Side-chain replacements in a minibinder against a bacterial reactive intermediate/imine deaminase

The target is a bacterial reactive intermediate/imine deaminase with the sequence: MKKEVIQSEKAAAPVGPYSQGIKTGEFIFVAGEKGLDPKTGKIVPGGIAAETRQTLENIQAILEAAGATMDHVVRTQVFLTDIHDFAAMNAVYAEYFKVAPPGRTTVQVVALPAGAHVEIEATAVLTR

The starting minibinder has the sequence: GDDESESEAVALPLHSEEDMEKYLDLLENGTEEDFEEYARDQMEQMKEKDVPGIITLEVNGRIFVAIKYDGELYSETFDNEADADAWIAEKLQ

All structures and binding effects described here are computed, and none is measured.

The first mutant, E6K/E8R, reverses two charges in a binder loop that makes no stable contact with the target. The pair leaves predicted binding essentially unchanged, so the starting design remains the parent sequence, the best design so far, on which each mutant is built. K6 stays free and R8 only grazes target E121, probably too lightly for the opposite charges to matter.

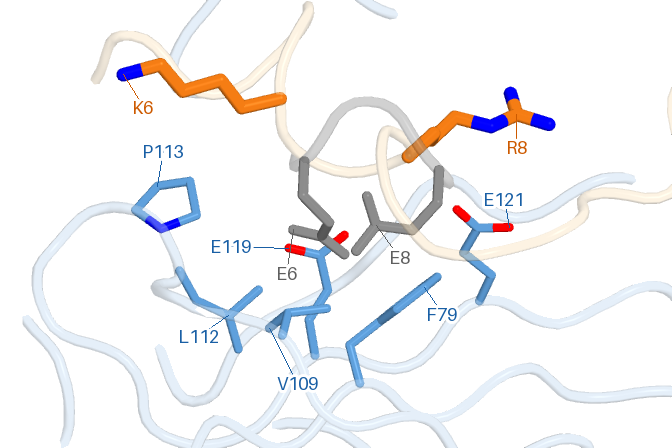
E6K/E8R near target E119 and E121, with old side chains in gray, new ones in orange and target residues in blue. The close-ups each come from a single predicted structure, whose polar contacts are dashed; the discussion ignores those that don't recur across predictions.

E17R/D85W alters two helical binder residues: E17 rests against target F27, and D85 hydrogen-bonds to target N90. Computed against the parent sequence, the outcome is flat for binding. R17 retains the packing and adds a salt bridge to target E26, while W85 lies against target F86 and N90. These gains may merely offset the lost hydrogen bond.

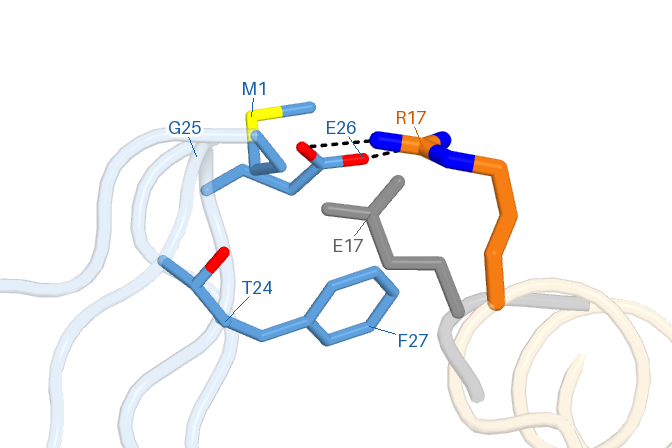
E17R beside target E26 and F27.

In L12V/P52Y, binder L12 initially brushes target R75, while P52 contacts target I83 and Q108 and shares a backbone hydrogen bond with the latter. The modeled complex suggests that these loop replacements do not appreciably change binding. V12 has no lasting contact, and binder M20 and Y69 lose some of theirs, but Y52 keeps those of the proline, which may suffice.

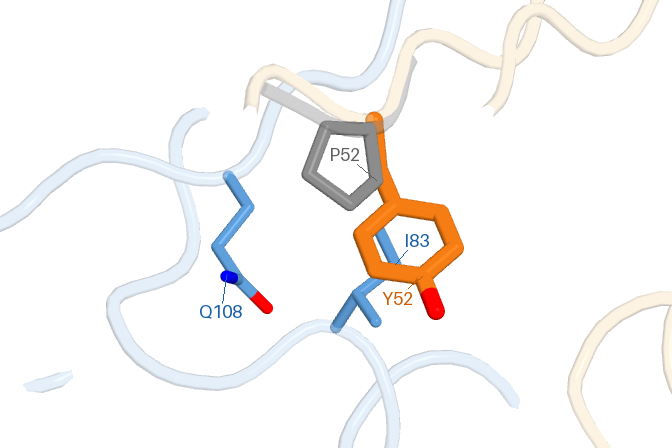
P52Y beside target I83 and Q108.

Y23F/L24K changes the binder's first helix. Y23 hydrogen-bonds to the backbone of target V74 and G103 and leans on target R75, while L24 sits against target F27 and V74. Here predicted binding worsens. F23 still packs but lacks the hydroxyl for those bonds, and K24 leaves the hydrophobic patch for a salt bridge with target E26. Either loss could be responsible.

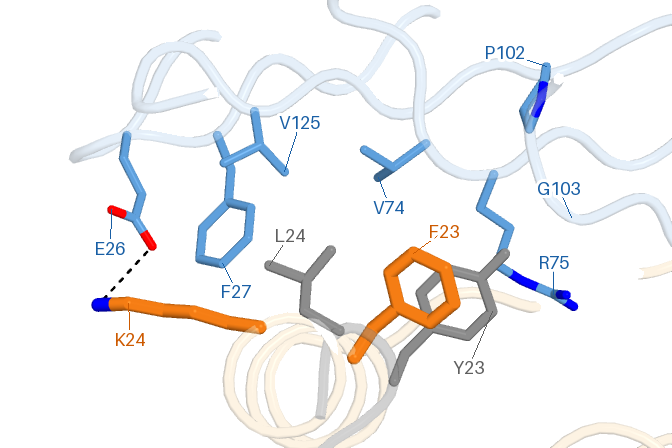
Y23F/L24K among target E26, F27, V74, R75 and G103.

Y23W/G53A replaces the same tyrosine and a first-strand glycine that skims target T106 and V107. Predicted binding is on par with that of the parent sequence. W23 hydrogen-bonds to the backbone of target V74 and A53 meets target V107, although binder Q42 loses its bond to target R75. Tryptophan may be tolerated because, unlike phenylalanine, it carries a hydrogen-bond donor.

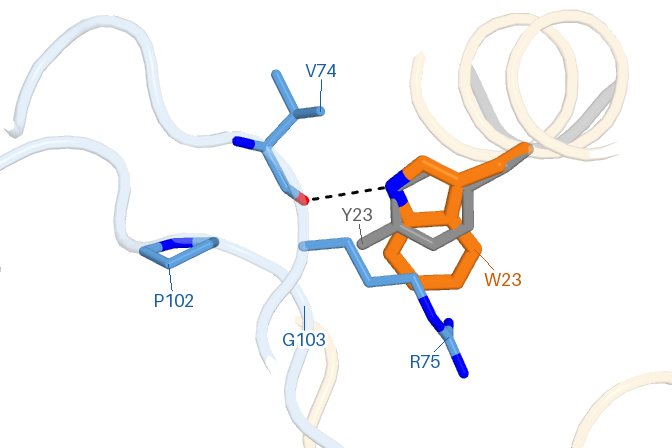
Y23W beside target V74, R75 and G103.

Y38Q/Q42E replaces two residues of the binder's second helix, both hydrogen-bonded to target R75. With this pair, the modeled association seems to deteriorate. E42 forms a salt bridge with that arginine and a hydrogen bond to target T105, but Q38 falls out of contact. The new interactions apparently cannot make up for the long aromatic side chain.

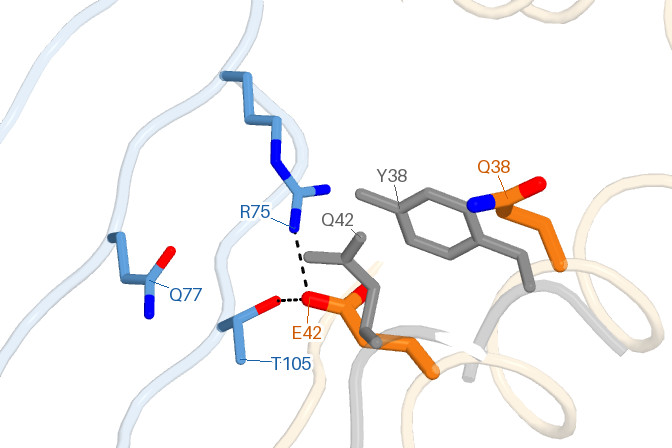
Y38Q/Q42E near target R75, Q77 and T105.

E4Q/P52Y combines a loop position without target contacts and the proline beside target I83 and Q108. It leaves predicted binding about the same. Y52 keeps the backbone bond but packs only against target I83. The binder shifts, gaining contacts with target V74, Q77 and V125 while its Y69 releases target H84, changes that plausibly cancel.

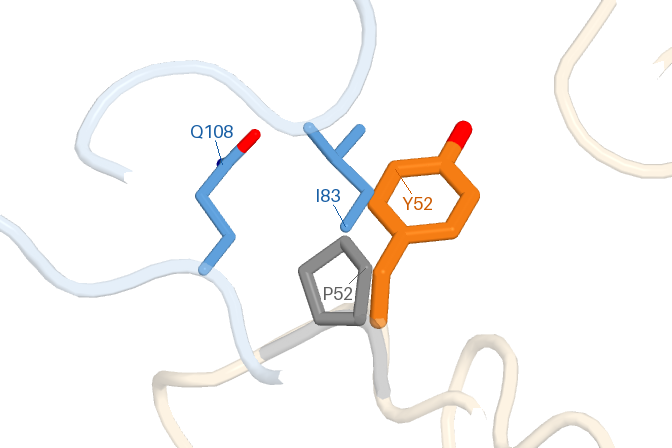
P52Y with target I83 and Q108.

In D3W/I88L, binder D3 has no regular partner on the target, whereas I88, in the third helix, rests on target F86. The computed outcome is neutral relative to the parent sequence. W3 remains unengaged, L88 keeps the contact, and binder L24 reaches target V125. Either aliphatic side chain appears to suit the ring of target F86.

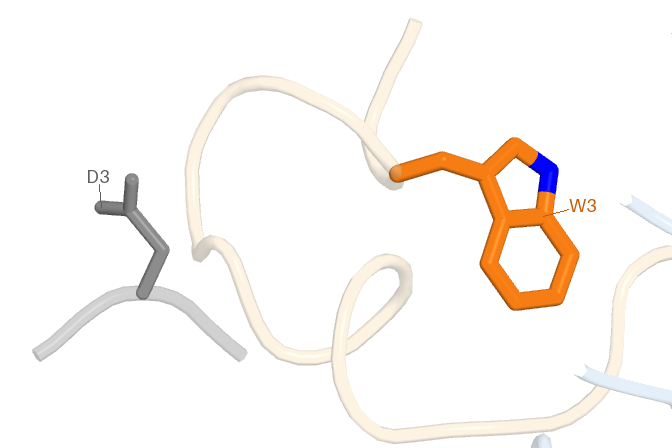
D3W with the old binder laid onto the new pose and no target residue close enough to draw.

S16M/T56E replaces a first-helix serine without stable contacts and a first-strand threonine whose backbone pairs with that of target R104. The modeled complex suggests tighter binding, and this mutant becomes the parent sequence. M16 settles against target F29, and E56 adds a salt bridge to target R104 while keeping the backbone bond. Target R75 exchanges its hydrogen bond with binder Q42 for a salt bridge with binder D19. Hydrophobic burial and charge pairing may both contribute.

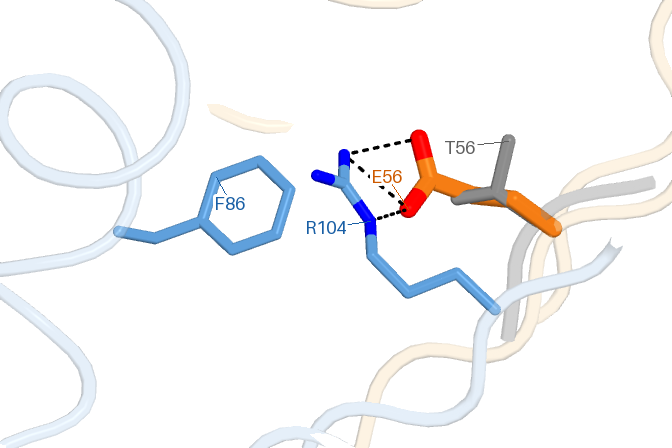
T56E beside target F86 and R104.

D2T/Y38V alters a free loop residue and the binder tyrosine bonded to target R75. Predicted binding worsens sharply. Neither new residue engages the target, and although binder Y69 gains contact with target I83, the D19 salt bridge and the packing of binder M46 and I55 disappear. Both mutants lacking Y38 fare worse, suggesting that it helps organize the interface around target R75.

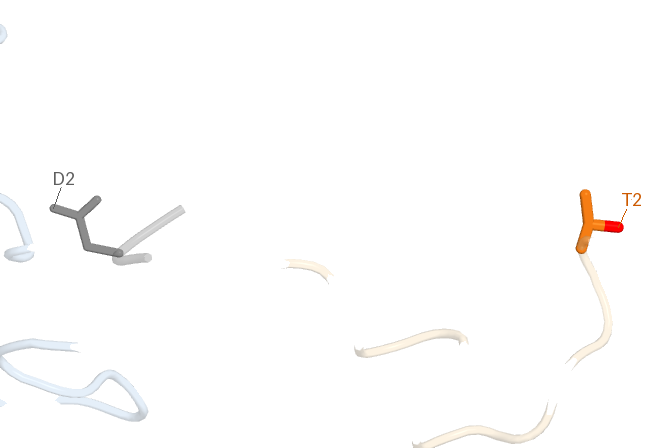
D2T with the old binder laid onto the new pose and no target residue within drawing range.

M46I/D85L replaces a loop methionine lying against target V107 and the aspartate bonded to target N90. Predicted binding is better than that of the parent sequence, and both replacements are carried forward. Yet I46 only grazes target V107, L85 only brushes target F86 and N90, and binder I55 loses its packing against target T105. The contacts do not explain the gain.

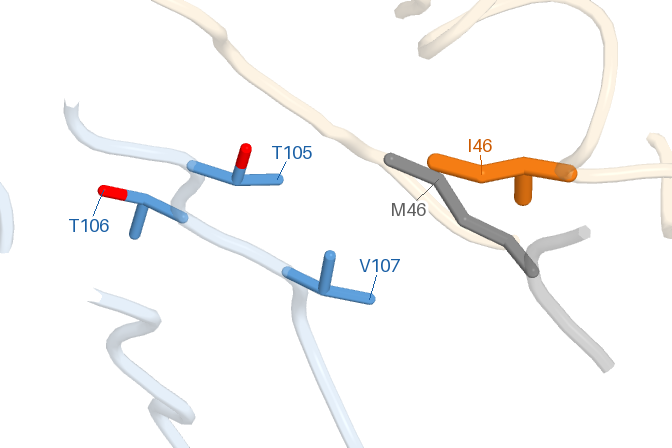
M46I near target T105, T106 and V107.

D2I/P52V changes the unengaged binder D2 and the proline that contacts target I83 and Q108. With these replacements, the modeled association seems to weaken. V52 keeps the backbone bond but no longer packs against target Q108, while binder I46 and I55 pack more closely. Tyrosine lost the same packing in one mutant without penalty, so the cause may lie instead in how a β-branched residue fits this loop.

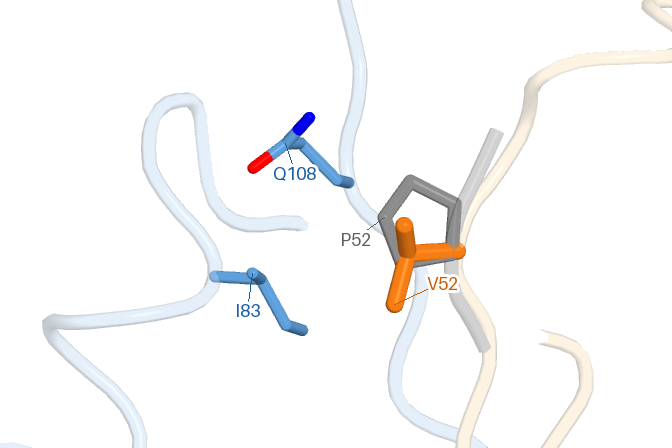
P52V beside target I83 and Q108.

E17I/P52V pairs the same proline replacement with a change to the glutamate resting on target F27. It weakens predicted binding. I17 spreads across target M1, T24 and F27, and V52 behaves as before. The shared valine is the likeliest cause, although it is never tested alone.

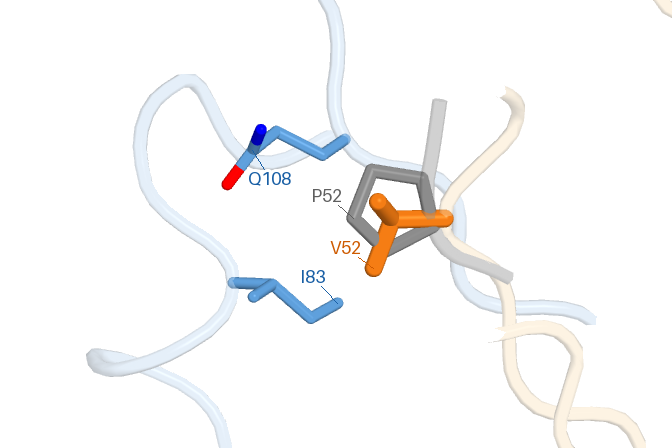
P52V with target I83 and Q108.

E8Q/E17G replaces a loop glutamate lacking stable contacts and, again, the helical glutamate against target F27. Computed against the parent sequence, the outcome is strongly negative. Q8 stays free and G17 scarcely reaches the ring, although binder I46, V51 and I55 gain packing. Since arginine appeared tolerable here, the likely cost is the missing side chain or a less stable helix, more than the lost negative charge.

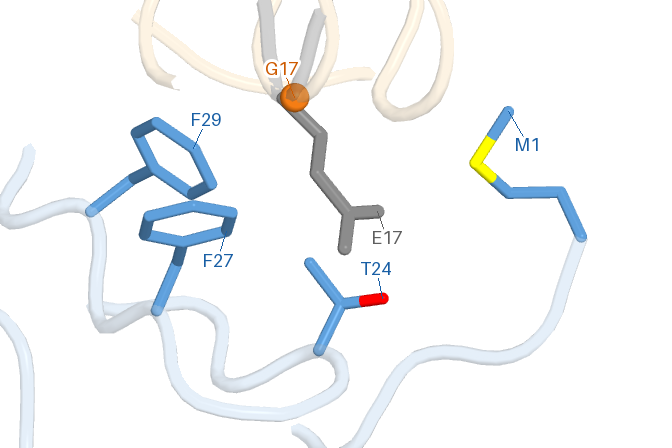
E17G near target M1, T24, F27 and F29.

In E6L/E81L, binder E6 has no lasting contact, and E81, in the third helix, lightly touches target N90. The modeled complex suggests much looser binding. Neither leucine engages the target, and the binder shifts, with its I46 and I55 gaining packing. The contacts offer no clear explanation, though exposed hydrophobic side chains may be unfavorable.

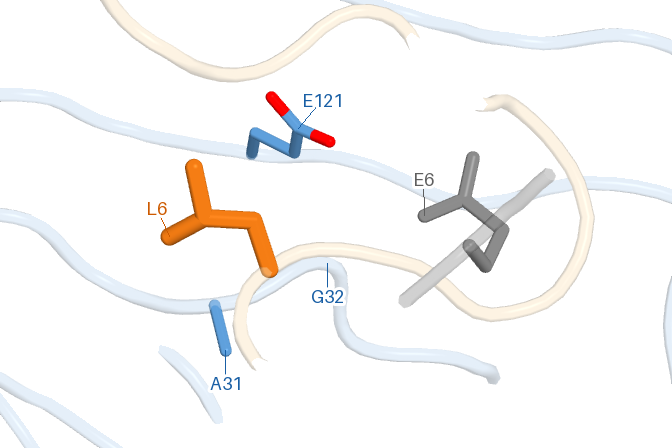
E6L near target A31, G32 and E121, with the old binder laid onto the new pose.

E21S/E58D shortens two binder glutamates, which lie against target F27 and P101 respectively. Predicted binding holds. D58 keeps its contact, while S21 disengages and binder M20 leaves target F29, suggesting that these two lost contacts contribute little.

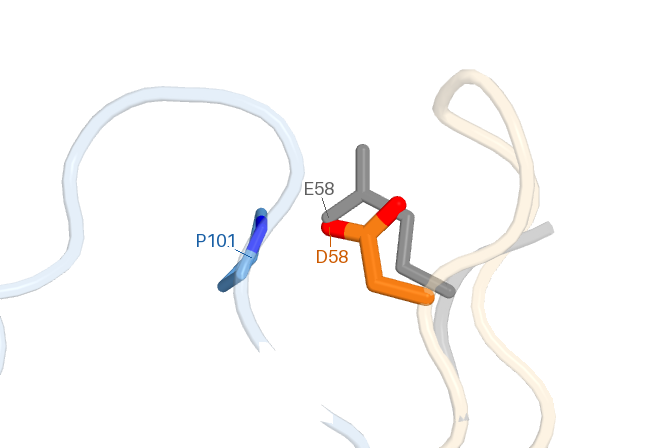
E58D beside target P101.

I55L/E56P changes the binder's first strand, where I55 skims target R75, R104 and T105, and E56 holds target R104 through a backbone bond and a salt bridge. Predicted binding is far worse than that of the parent sequence, and the binder can no longer be placed reliably on the target. Proline is the more probable cause, since it lacks both the charge and the backbone NH used in strand pairing.

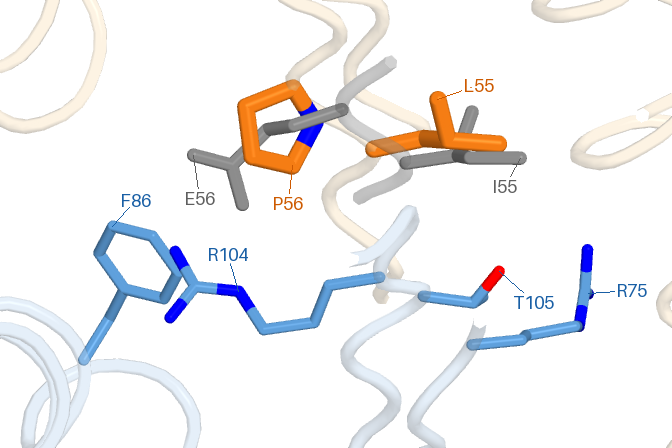
I55L/E56P with target R75, F86, R104 and T105.

The best design overall carries S16M/M46I/T56E/D85L. It has a confidently modeled interface and is predicted to bind far better than the starting design. Its sequence is: GDDESESEAVALPLHMEEDMEKYLDLLENGTEEDFEEYARDQMEQIKEKDVPGIIELEVNGRIFVAIKYDGELYSETFDNEADALAWIAEKLQ

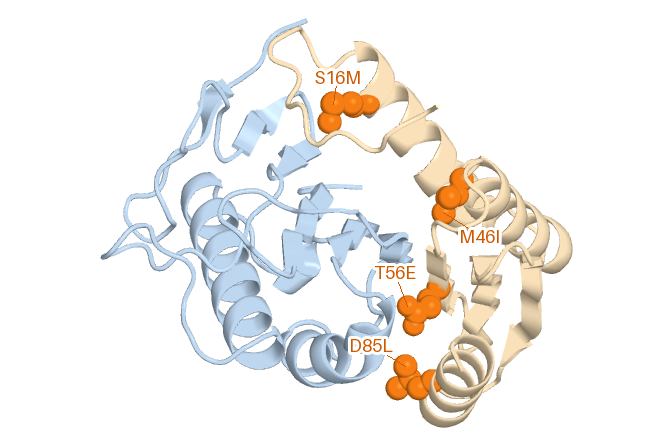
The final complex, with the target in pale blue, the binder in pale orange and the side chains of S16M/M46I/T56E/D85L as orange spheres.

The predictions favor a binder whose residues 52, 54 and 56 pair through their backbones with target Q108, T106 and R104. Position 56 appears best served by glutamate, which complements the arginine, and position 52 by proline or tyrosine. Nearby, hydrophobic binder I54, I88 and L92 cover target I83 and F86. Isoleucine at 46 and leucine at 85 are favored as a pair, for reasons the contacts leave open.

Along the binder's first helix, the predictions favor nonpolar side chains at 16, 20 and 24 against the patch formed by target F27, F29 and V74, a side chain at 17 long enough to reach target F27, and an aromatic hydrogen-bond donor at 23. They also favor keeping binder Y38, although its bond to target R75 is not a steady feature of the final model. The replacements to avoid, each inferred from paired changes, are proline at 56, glycine at 17, valine at 52, smaller residues at 38, Y23F/L24K and the peripheral leucines of E6L/E81L. A new salt bridge appears most useful when it preserves existing packing and hydrogen bonds.